The target is the response regulator CheY of a chemotaxis-family two-component system from Nocardioides; the sequence used may be a single domain of the protein.

Target sequence: MTSGQRPDTPRPAGAGGEGTPGPLRVLVADDFEPVRMLAVRMLQKLGYSEIEEAEDGQQAVDALAARRFDLLFLDLSMPKLSGQDVVRWLRSHPDRSDGLSIVVISASAHAERPVLNELGVTHVLPKPFRSQEIADVIKAIYGPA

Starting minibinder, 92 residues: MSRDESEKEKLKAEIREFLRFLAEQLEDFPDESPLYDKLIDAFEYLLKLYDSLSRGDDGSEIRRLRFKFEAFIKSNPDLVEEARRLRRRRRR

Modelled complex:
């Protein structure tokens, strides 16, 4: 088997190890306000305070173009630009996607698996989610390997 | 402006408002609270109800989903009482 793959994901050891130095800058993109609020509230409860929201894919792209983020929670089914469109934009803008981890929020993760595989997204959060599920996904990205 | 469409939008707004309330409450409850799991389960159920309502166009389905929403509220009085208590504390 080839060993030529190079992960570009953040290195969990050291980068955000023990007590994550400084707050992550998080973008939450979902067009349904109660789900977006749920995500924001759970992130705040986990100690994250640098949280920006996007109500559609265009707002998500606008935010990503204007500021650097460490973590993106992204719904696929958004108006204007879909979550797939946002990921495609990120793939074509490595200066914005370098160091960015993406978690897809999905109502139908099973049905969306082919799309997720095509996008190369490795982290999925079914909605609705619990704060522990958010904590686990963040630990998977930034915790010890 | 059809009666079924108006009833659908009214019910969607009621469910959306309760979902917003549930999201707000999760900030006020510790993860270890006995109500925390109930809040999440309630959110999950009502989100599914909202999704079903969004797909439904006929009046009998809208009425069925209204009955389900009202039955859920009646079956979860501690959630409703806690919601009313927190709203009254705002400026009451």
């Amino acid at each position: 088997m080839t060993s030529g793959q190079r992960p570009d994901t953040p290195r969990p050891a050291g980068a955000g190890g023990e007590g994550t130095p400084g707050p992550l800058r998080v973008l939450v993109a979902d067009d349904f306000e109660p789900v977006r609020m749920l995500a924001v509230r759970m992130l705040q409860k986990l100690g994250y305070s640098e949280i920006e929201e996007a109500e559609d894919g265009q707002q998500a792209v606008d935010a990503l173009a204007a500021r650097r983020f460490d973590l993106l929670f992204l719904d696929l089914s958004m108006p204007k630009l879909s979550g797939q469109d946002v990921v495609r934009w990120l793939r074509s803008h490595p200066d914005r996607s370098d160091g960015l981890s993406i978690v897809v929020i999905s109502a139908s993760a099973h049905a969306e698996r082919p799309v997720l595989n095509e996008l190369g997204v490795t982290h999925v959060l079914p909605k609705p989610f619990r704060s522990q599920e958010i904590a686990d996904v963040i630990k998977a990205i930034y915790g010890p390997a | 402006m059809s009666r079924d469409e108006s009833e659908k939008e009214k019910l969607k707004a009621e469910i959306r408002e309760f979902l917003r309330f549930l999201a707000e409450q999760l900030e006020d409850f510790p993860d270890e609270s006995p109500l925390y799991d109930k809040l999440i389960d309630a959110f999950e159920y009502l989100l599914k109800l909202y999704d079903s309502l969004s797909r439904g166009d006929d009046g009998s389905e809208i009425r069925r989903l209204r009955f389900k929403f009202e039955a859920f509220i009646k079956s979860n009085p501690d959630l409703v009482e806690e919601a009313r208590r927190l709203r009254r504390r705002r400026r009451r």

The site comprises target F32 in a loop, the helical surface from E33 to K45, and a second loop, K127 to R130, which leads into helical S131. The binder meets it with its first two helices and their connecting loop. All structures and binding outcomes here are computational predictions, and none comes from an assay. Each step makes substitutions in the best binder so far, called the template, and is compared with it.

## Step 1: R16M+E44A

Binder R16, in helix 1, rests against target F32 and P34, while E44, in helix 2, lies on target P128. Predicted affinity falls sharply. M16 keeps its partners, but A44 only grazes P128, and binder L26 and I40 lose their packing. Alanine may be too short here, although either substitution could be responsible.

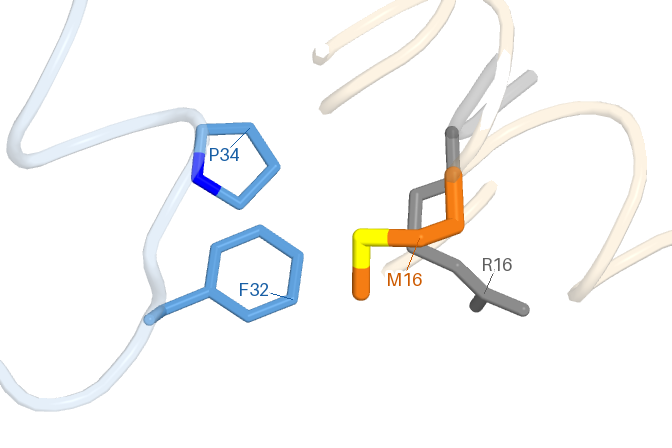
R16M beside target F32 and P34, with the old binder laid onto the new pose; the old side chain is gray, the new one orange and target residues blue. These views use one predicted model apiece and draw its polar contacts as dashes; some don't hold up in repeat predictions, and the text doesn't count them.

## Step 2: R16G+F43E

R16 is replaced together with helix 2 residue F43, which sits against target P34, V35, L38 and P128. The pair is predicted to weaken binding greatly. No reliable pose emerges, plausibly because glutamate puts a charge on a nonpolar patch while glycine removes packing and destabilizes the helix.

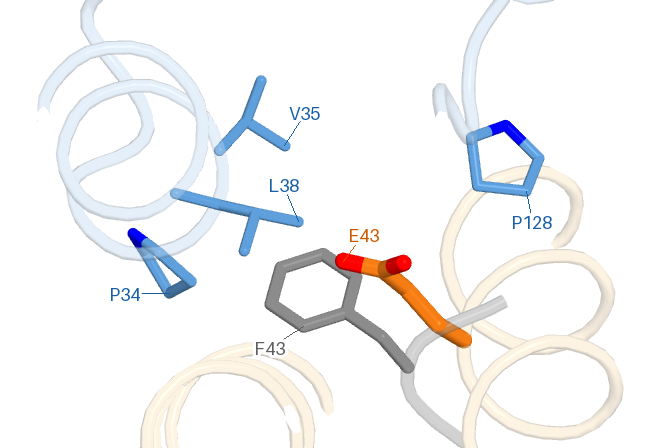
F43E with target P34, V35, L38 and P128.

## Step 3: D37Q+F43L

Binder D37, in helix 2, forms a salt bridge with target R130, and F43 covers the nonpolar patch. There is a large fall in predicted affinity. Q37 hardly reaches R130, which pairs with binder E44 instead, and L43 only brushes target L38. Lost charge and lost bulk may both matter.

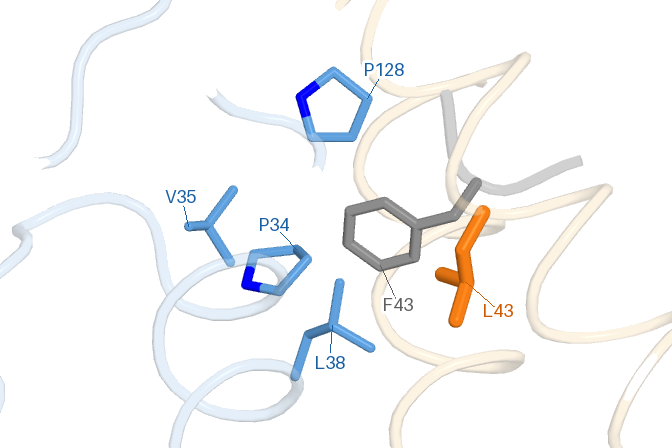
F43L with target P34, V35, L38 and P128.

## Step 4: E27D+D37E

Binder E27, in helix 1, lies against target R41 and pairs with its charge, while D37 pairs with target R130. Predicted affinity rises, and this design becomes the template. Both salt bridges persist, and binder D31 loses its hydrogen bond to target S131. The new side-chain lengths may fit better, but the contacts do not explain the gain.

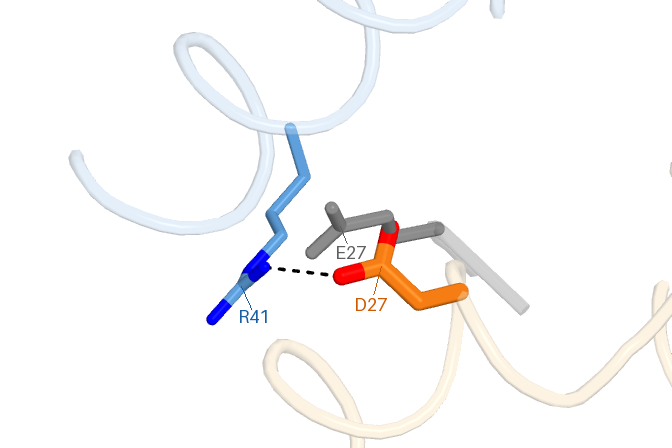
E27D with target R41.

## Step 5: R20L+R55A

Binder R20, in helix 1, forms a salt bridge with target E33 and touches M37; R55, in helix 2, has no stable target contact. Predicted affinity is essentially unchanged, so the template stays. L20 lies against target E33, P34 and M37, and A55 remains uninvolved. Binder R16 takes over the bridge to E33, which may offset the loss.

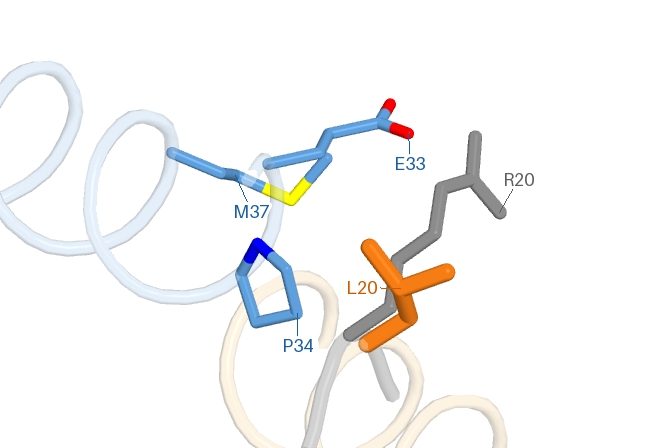
R20L with target E33, P34 and M37.

## Step 6: E24N+R90E

Binder E24, in helix 1, rests on target M37, and R90, in helix 4, sits near the like charge of target R41. The substitutions leave predicted affinity about level and are not kept. N24 hydrogen-bonds to R41, E90 makes no lasting contact, and binder D31 regains target S131. These gains may merely balance the lost packing.

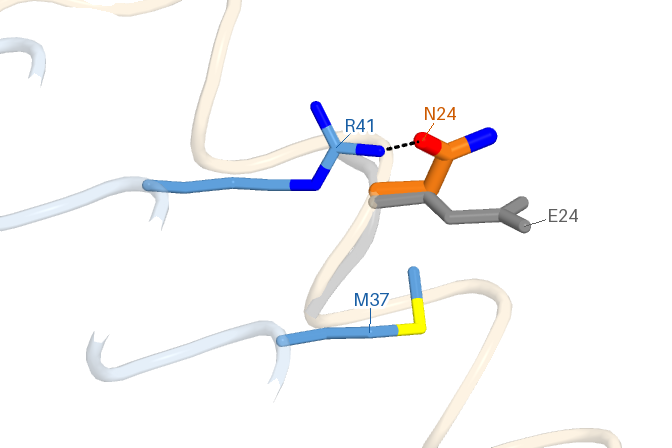
E24N with target M37 and R41.

## Step 7: E24V+D27E

In the template, E24 contacts target M37 and D27 pairs with target R41. This combination is predicted to weaken binding. E27 keeps the salt bridge, whereas V24 only skims M37 and R41. A short nonpolar side chain may suit this spot poorly, though the reversal at position 27 could contribute.

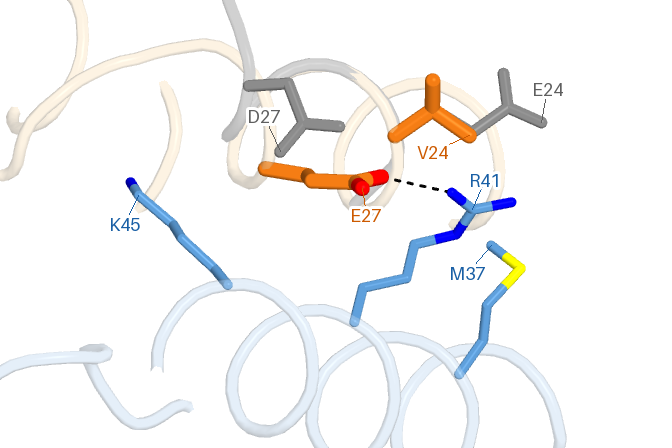
D27E+E24V with target M37, R41 and K45, the old binder laid onto the new pose.

## Step 8: Y36H+F43K

Binder Y36, in helix 2, lightly touches target M42, K45 and S131, while F43 occupies the nonpolar patch. Predicted affinity falls steeply. The complex has no dependable pose. As with glutamate, a charge at position 43 is the likelier cause.

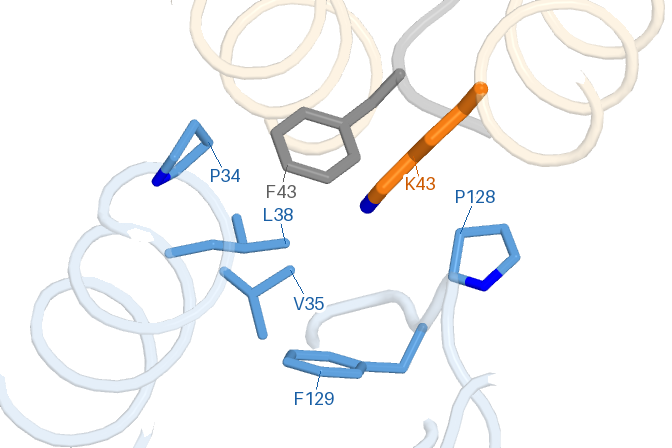
F43K with target P34, V35, L38, P128 and F129.

## Step 9: R20H+Y50I

R20 bridges to target E33 and touches M37, and Y50, in helix 2, lies against target F32. Binding is predicted to weaken substantially. H20 hydrogen-bonds to E33, but I50 has no stable partner; binder R16 also leaves target P34, and A23 leaves target L38. Since position 20 tolerates leucine, loss of the aromatic contact with F32 is the stronger suspect.

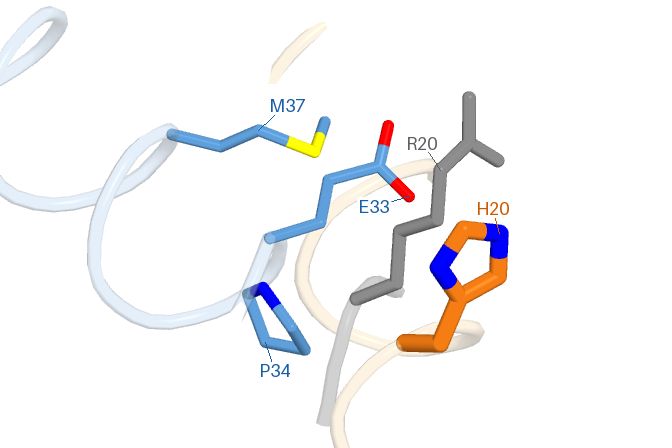
R20H with target E33, P34 and M37.

## Step 10: E24K+L26K

E24 touches target M37; L26, in helix 1, lies on target L38 and M42, with a backbone hydrogen bond to K45. With both lysines, predicted affinity falls. K24 keeps M37, but K26 retains only L38. Added positive charge near target R41 and K45 is probably unfavorable.

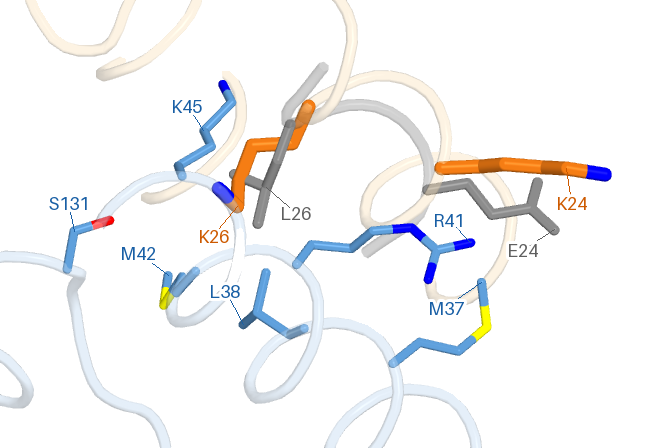
L26K+E24K with target M37, L38, R41, M42, K45 and S131.

## Step 11: I40L+D41P

Both binder positions face target R130 from helix 2, I40 through packing and D41 through a salt bridge. The change is predicted to weaken binding markedly. L40 adds target P128, but P41 makes no steady contact. Despite some new contacts elsewhere, binder A23 loses target M37 and F43 loses target L38, suggesting that proline distorts the helix.

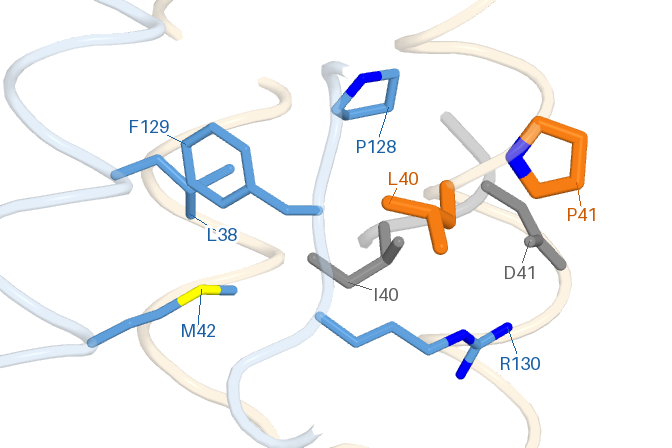
I40L+D41P with target L38, M42, P128, F129 and R130.

## Step 12: E24D+I40F

E24 rests on target M37, and I40 on target R130. These substitutions are predicted to strengthen binding and enter the template. D24 keeps M37 and adds a salt bridge to target R41, while F40 spreads across target P128, F129 and R130. Binder D31 regains target S131, and binder D41 loses its bridge to R130. Both the new charge pair and the broader packing could contribute.

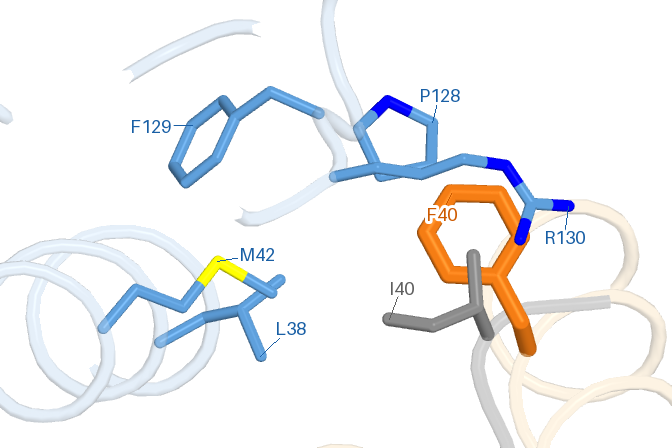
I40F with target L38, M42, P128, F129 and R130.

## Step 13: L26R+E44D

Binder L26 contacts target L38, and E44 contacts target P128. Predicted affinity falls. R26 and D44 keep the same partners, so the contacts offer no explanation. Arginine, like lysine, may be unwelcome near the target's basic residues.

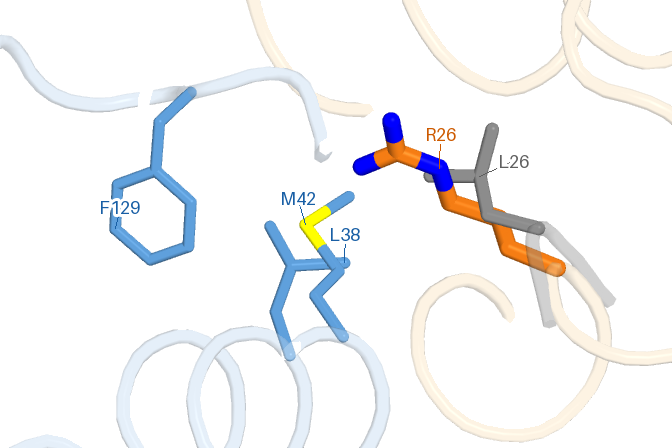
L26R with target L38, M42 and F129.

## Step 14: L26P+F43L

L26 and F43 both touch target L38, with F43 also covering P34, V35 and P128. The fall in predicted affinity is large. P26 has no stable contact, L43 keeps only P128, and binder R20 and D27 lose packing. Proline probably disturbs helix 1, and leucine again seems too small for the patch.

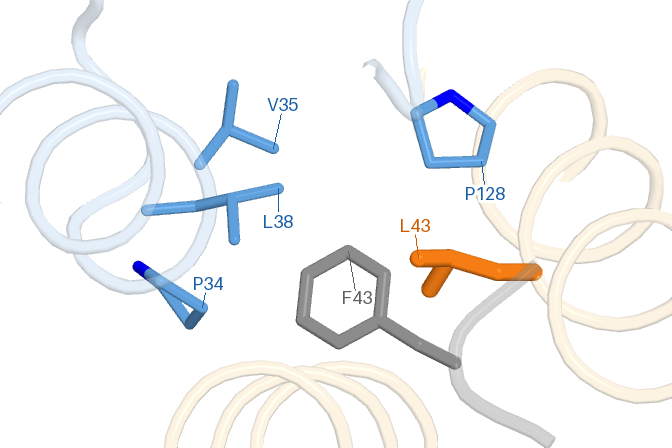
F43L with target P34, V35, L38 and P128.

## Step 15: A23G+F40H

Binder A23, in helix 1, sits against target M37 and L38, while F40 covers target P128 to R130. Together, the substitutions are predicted to weaken binding severely. G23 loses its contacts, and binder D24 leaves M37. H40 touches P128 and R130 and hydrogen-bonds to R130 and the F129 backbone. Those bonds apparently cannot repay the lost nonpolar packing and glycine's flexibility.

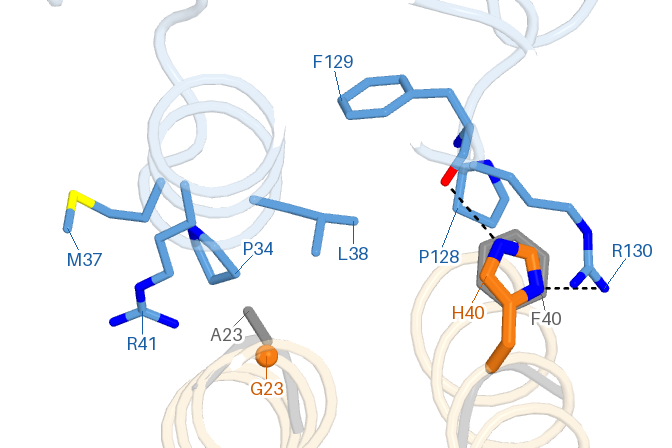
F40H+A23G with target P34, M37, L38, R41, P128, F129 and R130.

## Step 16: R20K+D27E

R20 touches target E33 and P34, bridging to E33; D27 lies on target R41 and makes a backbone hydrogen bond to K45. Predicted affinity holds steady, and the template is retained. K20 keeps the bridge and adds target M37, and E27 pairs with R41. Binder L26 now bonds to K45, while some packing elsewhere disappears. With both charges preserved, these shifts may cancel.

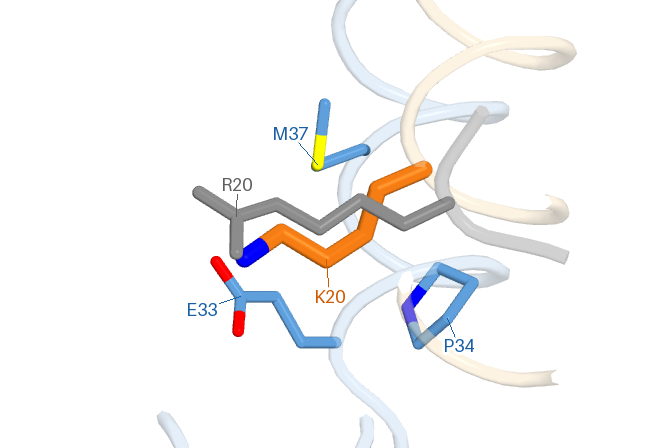
R20K with target E33, P34 and M37.

## Step 17: R20L+A23V

R20 contacts target E33 and P34, and A23 contacts target M37 and L38. Predicted affinity rises, giving a new template. L20 keeps the packing, binder R16 again takes over the bridge to E33, and V23 extends to P34, although binder D24 and L26 lose packing. Because R20L was neutral in step 5, valine's extra nonpolar bulk is a plausible cause, but it is never tested alone.

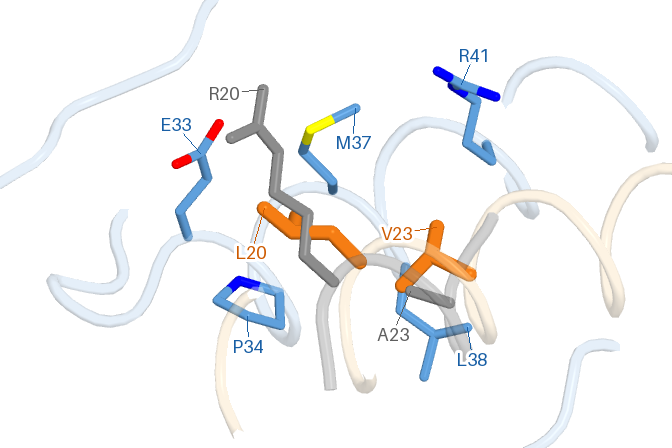
R20L+A23V with target E33, P34, M37, L38 and R41.

## Step 18: L20Q+F40M

L20 lies against target E33 and P34, and F40 against target P128, F129 and R130. The pair is predicted to weaken binding. Q20 makes only glancing contacts, and M40 trades P128 and F129 for target L38 and M42. Binder V23 gains target R41 and binder D41 regains R130, while D27 loses its bond to target K45. Poorer packing at either substituted position may be responsible.

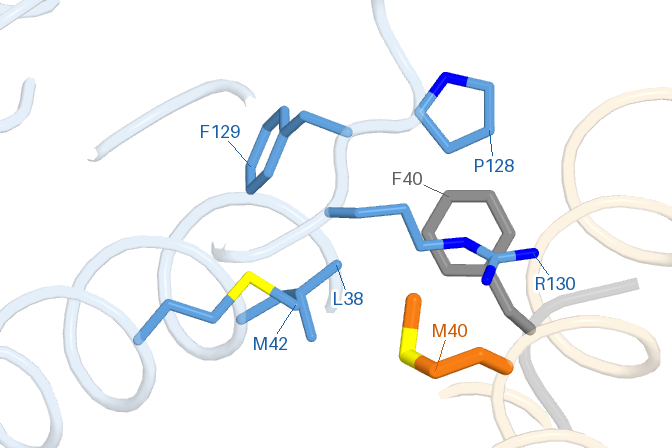
F40M with target L38, M42, P128, F129 and R130.

## The resulting design

The best design is that of step 17, which carries R20L+A23V+E24D+E27D+D37E+I40F. Its predicted affinity is far above that of the starting binder, and its interface is modelled with confidence.

Final sequence: MSRDESEKEKLKAEIREFLLFLVDQLDDFPDESPLYEKLFDAFEYLLKLYDSLSRGDDGSEIRRLRFKFEAFIKSNPDLVEEARRLRRRRRR

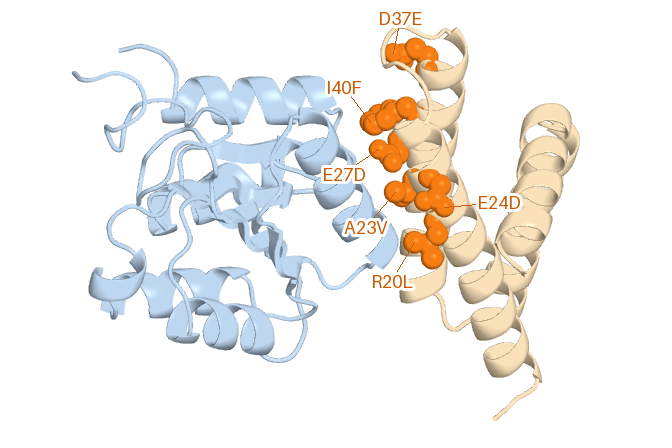
The whole final complex, with the target pale blue, the binder pale orange and side chains that differ from the start as orange spheres.

## What the target wants

The predictions favor a nonpolar center with aromatic support. Binder F43 covers target P34, V35, L38 and P128, F40 lies along the target's P128 to R130 loop, and Y50 meets target F32. Binder L19, V23 and L47 complete this surface. Position 20 accepts leucine or a long basic side chain, with binder R16 pairing with target E33 when leucine is present.

Around that center, the predictions favor acidic side chains facing the target's basic ones: binder D24 and D27 at R41, D31 at K45, and E37 at R130. Binder E44 rests on target P128, and both designs that shorten it fare worse.

Substitutions come in pairs, so individual blame remains uncertain. Even so, the predictions argue against charged or smaller residues at binder position 43, nonaromatic ones at 50, positive charge at 24 and 26, and glycine or proline within the contacting helices.